An exposed tryptophan, a few loops with accessible backbone and a scattering of charges make an awkward surface to grip. A binder has to cover the greasy parts without stranding polar groups away from water. That was the problem posed to a nanobody by bacterial thioredoxin, a small redox protein. Every structure and outcome here came from computer prediction, and none from an experiment.

Target sequence: MSDKAVELNDDNFEESIKSGKVVLVDFWAEWCGPCKMLTPIIDELAKDFEGKAIISKVNVDNSPNIAQKYSIRSIPSILFFKDGNVEEQMVGVVPKEEITKTINDLM

Starting nanobody: EVQLVESGGGLVQAGGSLRLFCAASGFTLGNSIIAWLRQAPGKRREWVALIDKDGSTEYADSVKDRFTISRDNAKNTVSLQMNSLKPEDTAIYFCARLDDSLELLWGQGTQVTVSS

Predicted starting complex, target first:
Amino acid sequence: MSDKAVELNDDNFEESIKSGKVVLVDFWAEWCGPCKMLTPIIDELAKDFEGKAIISKVNVDNSPNIAQKYSIRSIPSILFFKDGNVEEQMVGVVPKEEITKTINDLM
Amino acid sequence: EVQLVESGGGLVQAGGSLRLFCAASGFTLGNSIIAWLRQAPGKRREWVALIDKDGSTEYADSVKDRFTISRDNAKNTVSLQMNSLKPEDTAIYFCARLDDSLELLWGQGTQVTVSS
């Protein structure tokens, strides 16, 4: 079970993106069908990168201020953080290989 | 200007009914995914109902069998029929849209208050 994406919210978001690891953040909503198509890919990545990168998600309904801060206007959106800064962004259902390459390039 | 405008909120006694409307202005809803969300005082915003592109619907367990979401493309609206209302349904109700380009749009909300 530790191979699932970490849920981030107002309580832990800033700590996580400043951890020193690459942090992937999947912005999603419960009612978003395309977001659910991405979920199994994100869960596989959480398993693949356990201990190497932080694979996480933010529910935009529960944490609208985080979504607003990063100007999330589309979902699903994937943001890649390094040292608290956004380094890359992807929108929509993206192949696992493309996401994996991006994480590895940032590590 | 592109926006979603909710209406139909108000004060109702427990056991009563209300119908909320979500109207699109400046664009056509078409078959966009539309959700109703709510935020009760001191709580996080939660989804309650959705209507998908193919017209299929889903409901949160807390409102299932009491709420019905419907689309009216001729009026460019989506509605939420709320029956058997409980004080726990008191919240600001928002509609949201996700279009084919995955663009997310939120309404400003309408207050529903259910008195005991």
């Amino acid at each position: 079970m530790s191979d699932k994406a970490v849920e981030l919210n107002d309580d832990n978001f800033e700590e996580s993106i400043k951890s020193g690891k690459v942090v992937l953040v999947d912005f999603w909503a419960e009612w978003c069908g395309p977001c659910k198509m991405l979920t199994p890919i994100i869960d596989e990545l959480a398993k693949d990168f356990e201990g190497k990168a932080i694979i996480s998600k933010v529910n935009v309904d529960n944490s609208p201020n985080i979504a607003q801060k990063y100007s999330i206007r589309s979902i699903p959106s994937i943001l890649f953080f390094k040292d608290g800064n956004v380094e890359e962004q992807m929108v929509g259902v993206v192949p696992k290989e493309e996401i994996t390459k991006t994480i590895n390039d940032l590590m | 200007e592109v926006q979603l405008v909710e209406s139909g909120g108000g004060l109702v006694q427990a056991g009563g009914s209300l119908r909320l409307f979500c109207a699109a202005s400046g664009f056509t809803l078409g078959n966009s995914i539309i959700a109703w969300l709510r935020q009760a005082p001191g709580k996080r915003r939660e989804w309650v109902a959705l209507i998908d592109k193919d017209g299929s619907t889903e409901y949160a367990d807390s409102v299932k069998d009491r709420f019905t979401i419907s689309r009216d493309n001729a009026k460019n609206t989506v509605s939420l029929q709320m029956n058997s209302l409980k004080p726990e349904d008191t919240a600001i109700y928002f509609c949201a849209r996700l279009d084919d380009s995955l663009e997310l749009l939120w309404g400003q909300g309408t207050q529903v208050t259910v008195s005991s």

Residues are numbered sequentially along each chain, without an antibody numbering scheme. Each variant was made from the incumbent, the best design so far, and compared with it.

## Variant 1: position 96

The first edit was alanine 96 to tyrosine, in the binder's CDR3 loop, where the alanine rested against the target's Trp31. It was predicted to diminish binding sharply, leaving no reliable model of the complex. A rigid ring probably needed more room than this spot offered.

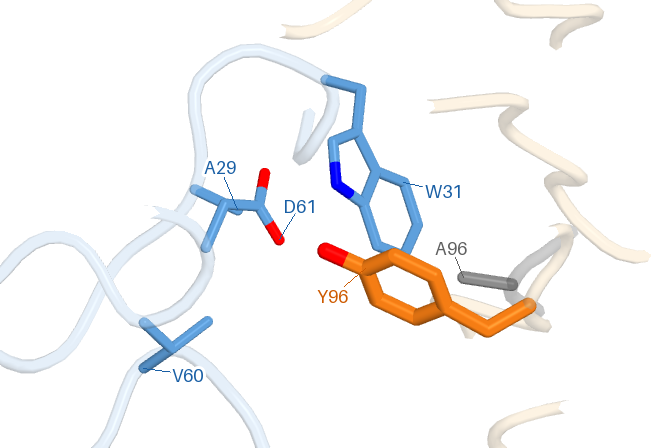
Alanine 96 to tyrosine overlaid on the incumbent's pose near Trp31 and Asp61, with the old side chain gray, the new one orange and target residues blue. Throughout, dashed lines are the polar contacts of just the one model drawn; the text follows the consensus of the predictions, so the two can differ.

## Variant 2: positions 50 and 101

Leucine 50 to arginine, in CDR2, came with serine 101 to arginine, in CDR3. The leucine lay against the target's Trp31, while the serine grazed its Ser74. The pair was predicted to boost binding and became the incumbent.

Arg50 stayed against Trp31 and hydrogen-bonded to its backbone, despite the like charge of the target's Lys36 nearby. Arg101 found no lasting partner, so the larger side chain at 50 was the likelier contributor.

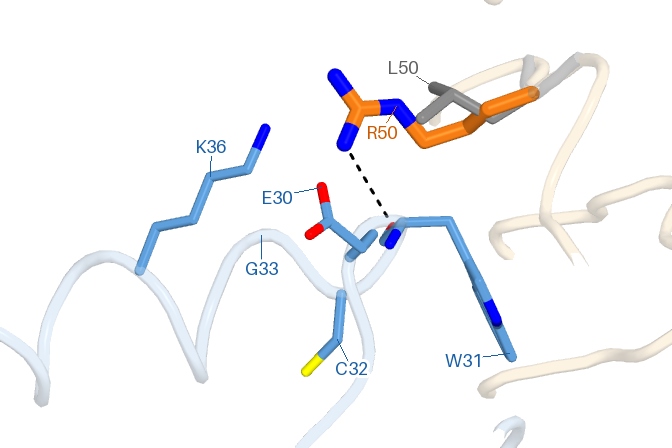
Leucine 50 to arginine beside the target's Trp31 and Lys36.

## Variant 3: positions 97 and 104

Two CDR3 edits followed, arginine 97 to asparagine and leucine 104 to isoleucine. Arg97 only brushed the target's Trp31. Leu104 touched the target's Trp31 and Ile75 and made a backbone hydrogen bond with its Arg73.

The combination was predicted to be very harmful, and no credible arrangement emerged. Isoleucine branches close to the backbone and may have disturbed that bond, though the asparagine could also have been responsible.

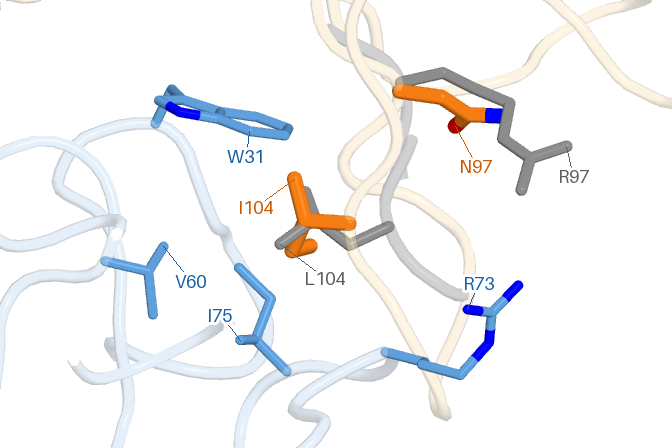
Leucine 104 to isoleucine and arginine 97 to asparagine, overlaid on the incumbent's pose near the target's Trp31, Arg73 and Ile75.

## Variant 4: positions 98 and 103

This variant combined leucine 98 to phenylalanine with glutamate 103 to tyrosine. In CDR3, Leu98 nestled against the target's Trp31, Cys32 and Pro34, and Glu103 skimmed its Arg73 and Ser74.

Predicted binding fell steeply, with no trustworthy pose. A ring at 98 may have crowded the site, or losing an acid near Arg73 may have mattered.

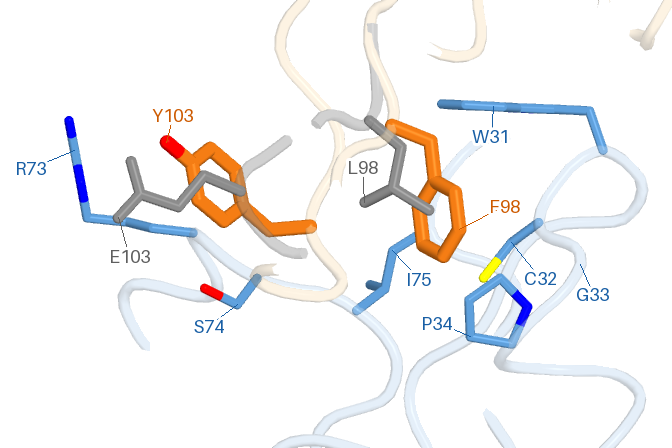
Leucine 98 to phenylalanine and glutamate 103 to tyrosine, overlaid on the incumbent's pose by the target's Trp31, Pro34 and Arg73.

## Variant 5: positions 103 and 104

Glutamate 103 to serine was paired with leucine 104 to glutamine, altering the stretch that ran past the target's Arg73 and Ser74 and met its Trp31 and Ile75. These edits were predicted to diminish binding greatly, and the complex could not be modelled with confidence. Putting a polar amide on a greasy patch was one plausible cause, and removing the acid another.

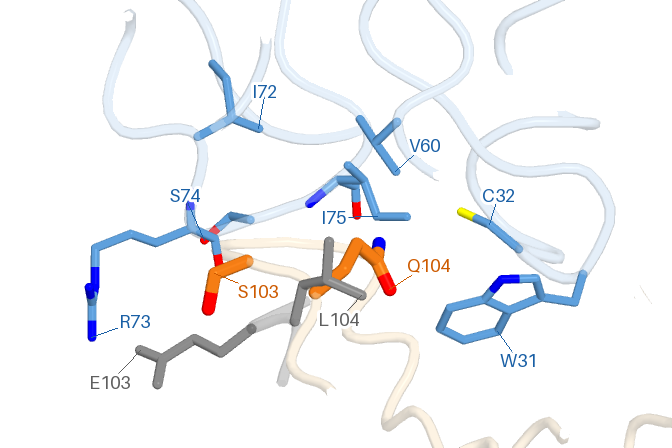
Leucine 104 to glutamine and glutamate 103 to serine, overlaid on the incumbent's pose near the target's Trp31, Arg73 and Ile75.

## Variant 6: positions 35 and 102

Next came alanine 35 to methionine, in CDR1, and leucine 102 to valine, in CDR3. Ala35 sat against the target's Trp31, while Leu102 touched its Pro34 and bonded backbone to backbone with its Ile75.

Together they were predicted to be severely harmful, yielding no dependable structure. Methionine may have taken space that Trp31 needed, although valine's effect could not be separated.

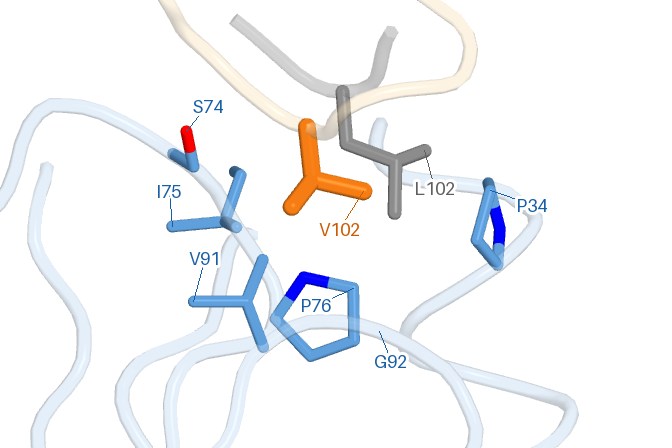
Leucine 102 to valine, overlaid on the incumbent's pose beside the target's Pro34 and Ile75.

## Variant 7: positions 33 and 98

The edits were isoleucine 33 to leucine, in CDR1, and leucine 98 to methionine. Both original residues touched the target's Trp31, and Leu98 also met its Cys32 and Pro34. The variant was predicted to diminish binding.

Those contacts all survived, and Met98 and the binder's Leu102 added packing against the target's Ile75. The contacts did not explain the decline.

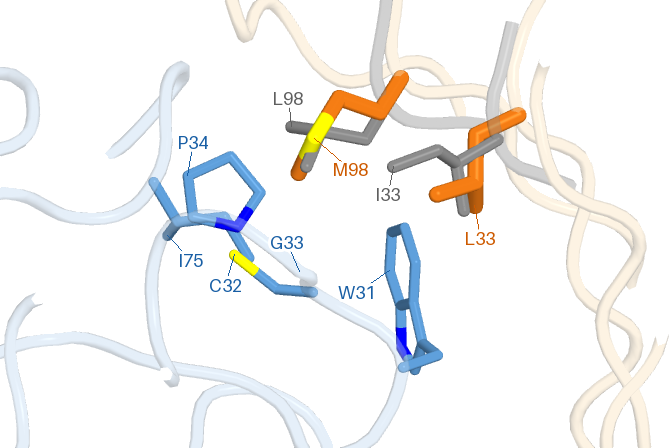
Leucine 98 to methionine and isoleucine 33 to leucine around the target's Trp31, Pro34 and Ile75.

## Variant 8: positions 50 and 102

Arginine 50 to leucine accompanied leucine 102 to glycine. The arginine lay against the target's Trp31 and bonded to its backbone, and Leu102 engaged the target's Pro34 and Ile75. This pairing was predicted to be harmful.

Leu50 still touched Trp31 without the hydrogen bond, and Gly102 kept only the backbone bond to Ile75. The binder's Leu37 gained contact with Trp31, but its Leu98 and Trp106 left the target's Pro34 and Val60, respectively. Shrinking residue 50 may have loosened the fit.

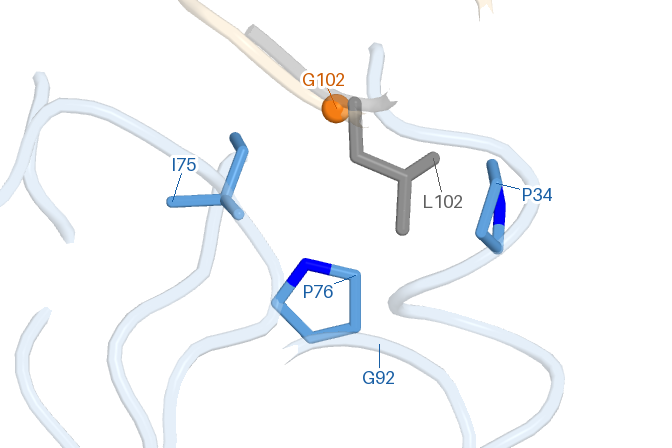
Leucine 102 to glycine near the target's Pro34 and Ile75.

## Variant 9: positions 35 and 58

Alanine 35 to leucine changed a residue facing the target's Trp31, and glutamate 58 to glutamine changed a CDR2 residue in light contact with its Lys36. The two were predicted to diminish binding drastically, leaving the pose unresolved. As in variant 6, a larger residue at 35 suggested crowding, though again it was not tested alone.

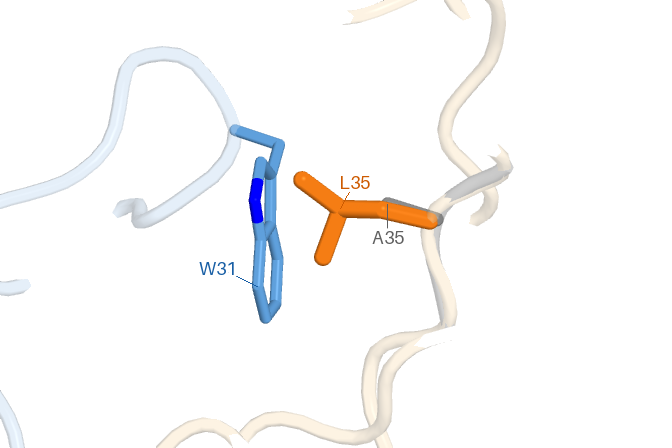
Alanine 35 to leucine, overlaid on the incumbent's pose against the target's Trp31.

## Variant 10: position 98

Leucine 98 to tyrosine was a lone edit among the target's Trp31, Cys32 and Pro34. It was predicted to be highly harmful, with no convincing complex. Taken with the phenylalanine in variant 4, this suggested a niche better suited to an aliphatic chain than a ring.

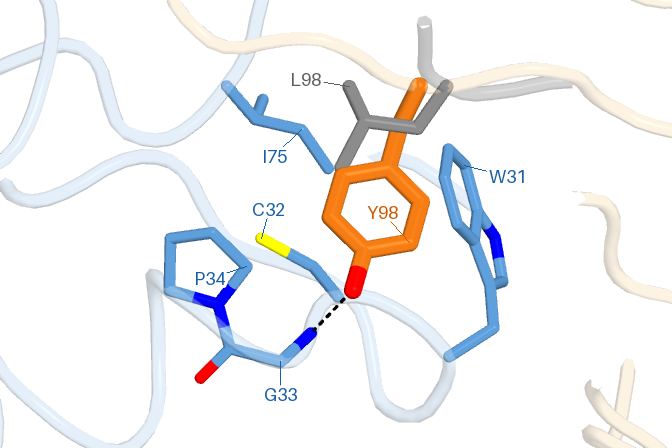
Leucine 98 to tyrosine beside the target's Trp31, Cys32 and Pro34.

## Variant 11: positions 33 and 96

Isoleucine 33 to phenylalanine and alanine 96 to glutamate replaced two residues bordering the target's Trp31. The variant was predicted to diminish binding.

Phe33 touched the target's Pro34 instead, and the binder's Leu102 gained a backbone hydrogen bond to the target's Ser74. The flexible Glu96 fitted against Trp31 and hydrogen-bonded to it, but lay near the target's Asp61. Repulsion between those acids may have outweighed the new bonds.

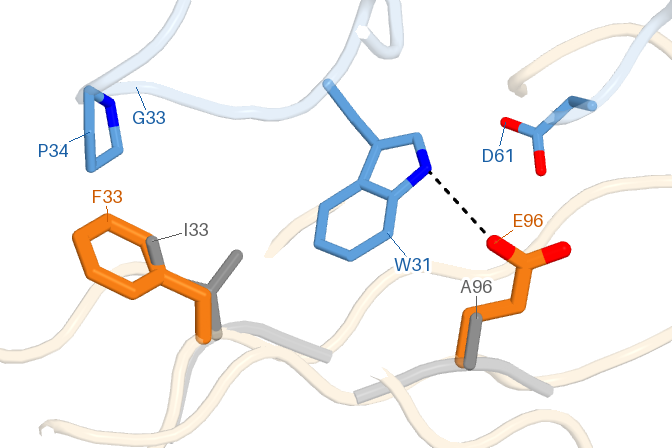
Alanine 96 to glutamate and isoleucine 33 to phenylalanine near the target's Trp31, Pro34 and Asp61.

## Variant 12: positions 97 and 102

Arginine 97 to methionine was tried with leucine 102 to tyrosine. Arg97 grazed the target's Trp31, and Leu102 met its Pro34 and the backbone of its Ile75. The edits were predicted to be harmless but no real help, so the incumbent stayed.

Met97 remained peripheral. Tyr102 kept the backbone bond and spread across the target's Pro34, Pro76, Val91 and Gly92, yet that extra surface brought no evident benefit.

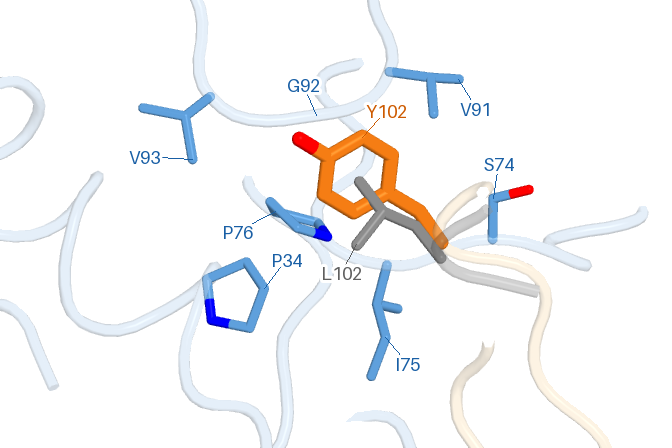
Leucine 102 to tyrosine among the target's Pro34, Pro76, Val91 and Gly92.

## Variant 13: position 50

Arginine 50 to phenylalanine replaced the residue that touched and hydrogen-bonded to the target's Trp31, close to its Lys36. On its own, the edit was predicted to boost binding, and it was carried forward.

Phe50 lay against Trp31 with no hydrogen bond. The binder's Arg45 gained a backbone hydrogen bond to the target's Asn62, while its Trp47 and Leu98 lost touch with Trp31 and Pro34, respectively. A broad neutral ring probably covered the tryptophan well while avoiding repulsion from Lys36.

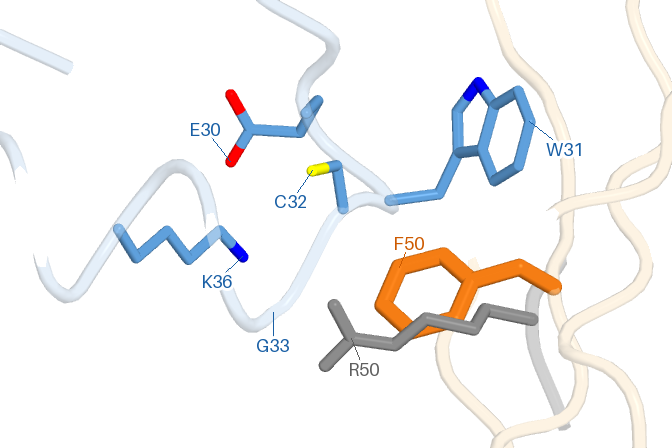
Arginine 50 to phenylalanine next to the target's Trp31 and Lys36.

## Variant 14: positions 96 and 103

Alanine 96 to valine, against the target's Trp31, was joined by glutamate 103 to leucine, beside its Arg73 and Ser74. The prediction was a large loss of binding, with no reliable placement of the nanobody. Valine's branch may have fitted poorly, but this variant also shared the loss of Glu103 with variants 4 and 5.

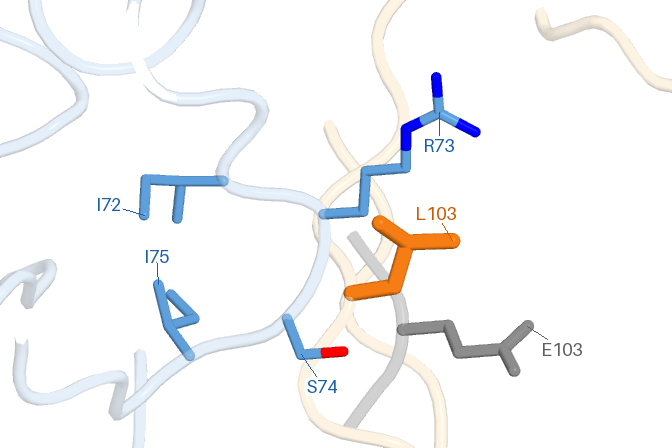
Glutamate 103 to leucine, overlaid on the incumbent's pose near the target's Arg73 and Ser74.

## Variant 15: positions 58 and 102

Glutamate 58 to lysine was combined with leucine 102 to glycine. Glu58 by now had no regular partner. Leu102 touched the target's Pro34 and hydrogen-bonded through its backbone to the target's Ser74 and Ile75. The pair was predicted to be helpful and became the incumbent.

Gly102 retained only the Ile75 bond, Lys58 sat near the like charge of the target's Lys36, and the binder's Trp106 gained contact with the target's Trp31. These changes did not readily explain the gain. Since glycine also appeared in variant 8, its effect may have depended on the accompanying residues.

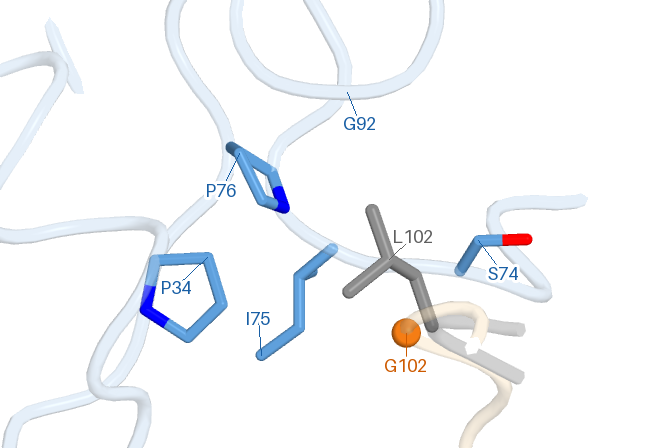
Leucine 102 to glycine beside the target's Pro34, Ser74 and Ile75.

## Variant 16: position 104

Leucine 104 to tyrosine altered the residue that spanned the target's Trp31 and Ile75 and bonded to the backbone of its Arg73. This edit was predicted to diminish binding.

Tyr104 kept the Arg73 bond and Ile75 contact but traded Trp31 for the target's Val60. The binder's Trp106 also left Trp31, meeting the target's Pro64 instead. Uncovering the tryptophan was the likely cost.

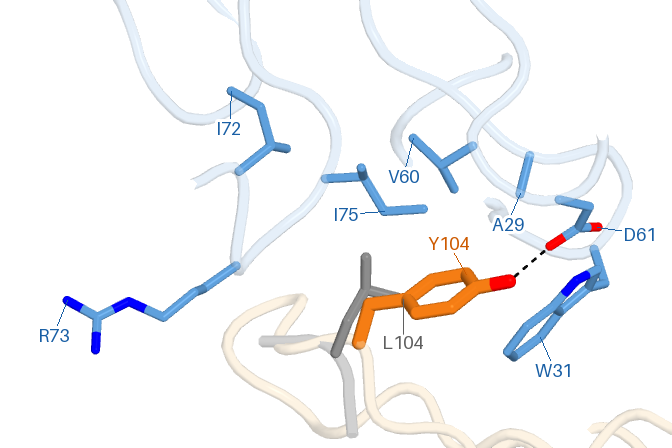
Leucine 104 to tyrosine among the target's Trp31, Val60, Arg73 and Ile75.

## Variant 17: positions 102 and 104

Glycine 102 to glutamine and leucine 104 to tryptophan changed the residues bonded to the backbone of the target's Ile75 and Arg73. Both together were predicted to be very harmful, and no firm pose remained. Position 102 had already accommodated tyrosine, so the bulky ring at 104 was the stronger suspect.

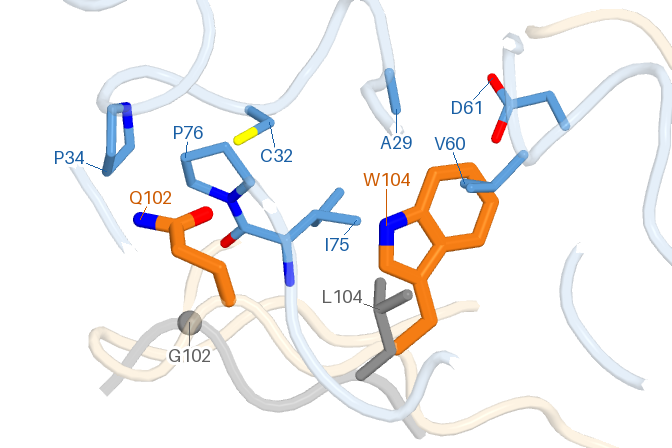
Leucine 104 to tryptophan and glycine 102 to glutamine, overlaid on the incumbent's pose near the target's Pro34, Val60 and Ile75.

## Variant 18: positions 33 and 96

Isoleucine 33 to histidine came with alanine 96 to phenylalanine. Ile33 only brushed the target's Trp31 and Gly33, while Ala96 sat against Trp31. The edits were predicted to diminish binding heavily, giving no believable complex. A ring at 96 echoed variant 1, though histidine may have contributed.

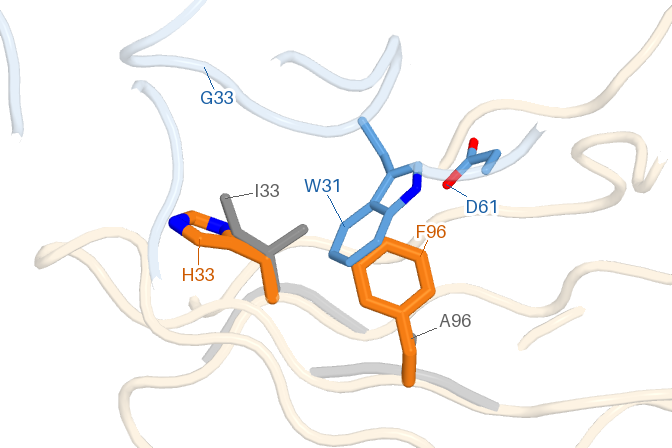
Alanine 96 to phenylalanine and isoleucine 33 to histidine, overlaid on the incumbent's pose by the target's Trp31, Gly33 and Asp61.

## What this target wants

The best design was variant 15, which carried Phe50, Lys58, Arg101 and Gly102. It had a confidently modelled interface and was predicted to bind far better than the starting nanobody.

Final nanobody: EVQLVESGGGLVQAGGSLRLFCAASGFTLGNSIIAWLRQAPGKRREWVAFIDKDGSTKYADSVKDRFTISRDNAKNTVSLQMNSLKPEDTAIYFCARLDDRGELLWGQGTQVTVSS

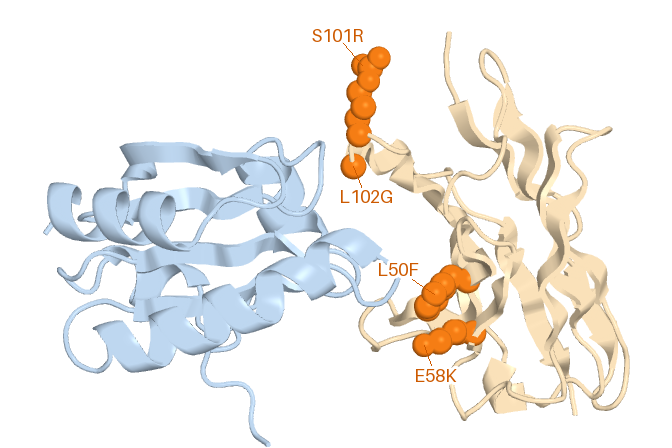
The final complex, with the target pale blue, the binder pale orange and side chains that differ from the start as orange spheres.

The predictions favored a close-fitting hydrophobic cradle for the target's Trp31. On the binder, that meant small alanines at 35 and 96, leucines at 98 and 104, phenylalanine at 50 and the framework's Trp106.

Backbone hydrogen bonds tied binder positions 102 and 104 to the target's Ile75 and Arg73, and the side chain at 102 could be as small as glycine. The framework supplied the rim: Leu37, Arg45 and Trp47 met the target's Asp61, Asn62 and Glu30, respectively, and Arg44 formed a salt bridge with its Asp11.

The predictions most clearly disfavored rings at binder positions 96, 98 and 104. Enlarging Ala35, replacing Ile33 or Glu103, and placing an acid near the target's Asp61 also looked risky, though each was seen only alongside another edit. Overall, the predictions favored a snug fit around the tryptophan over simply touching more of the target.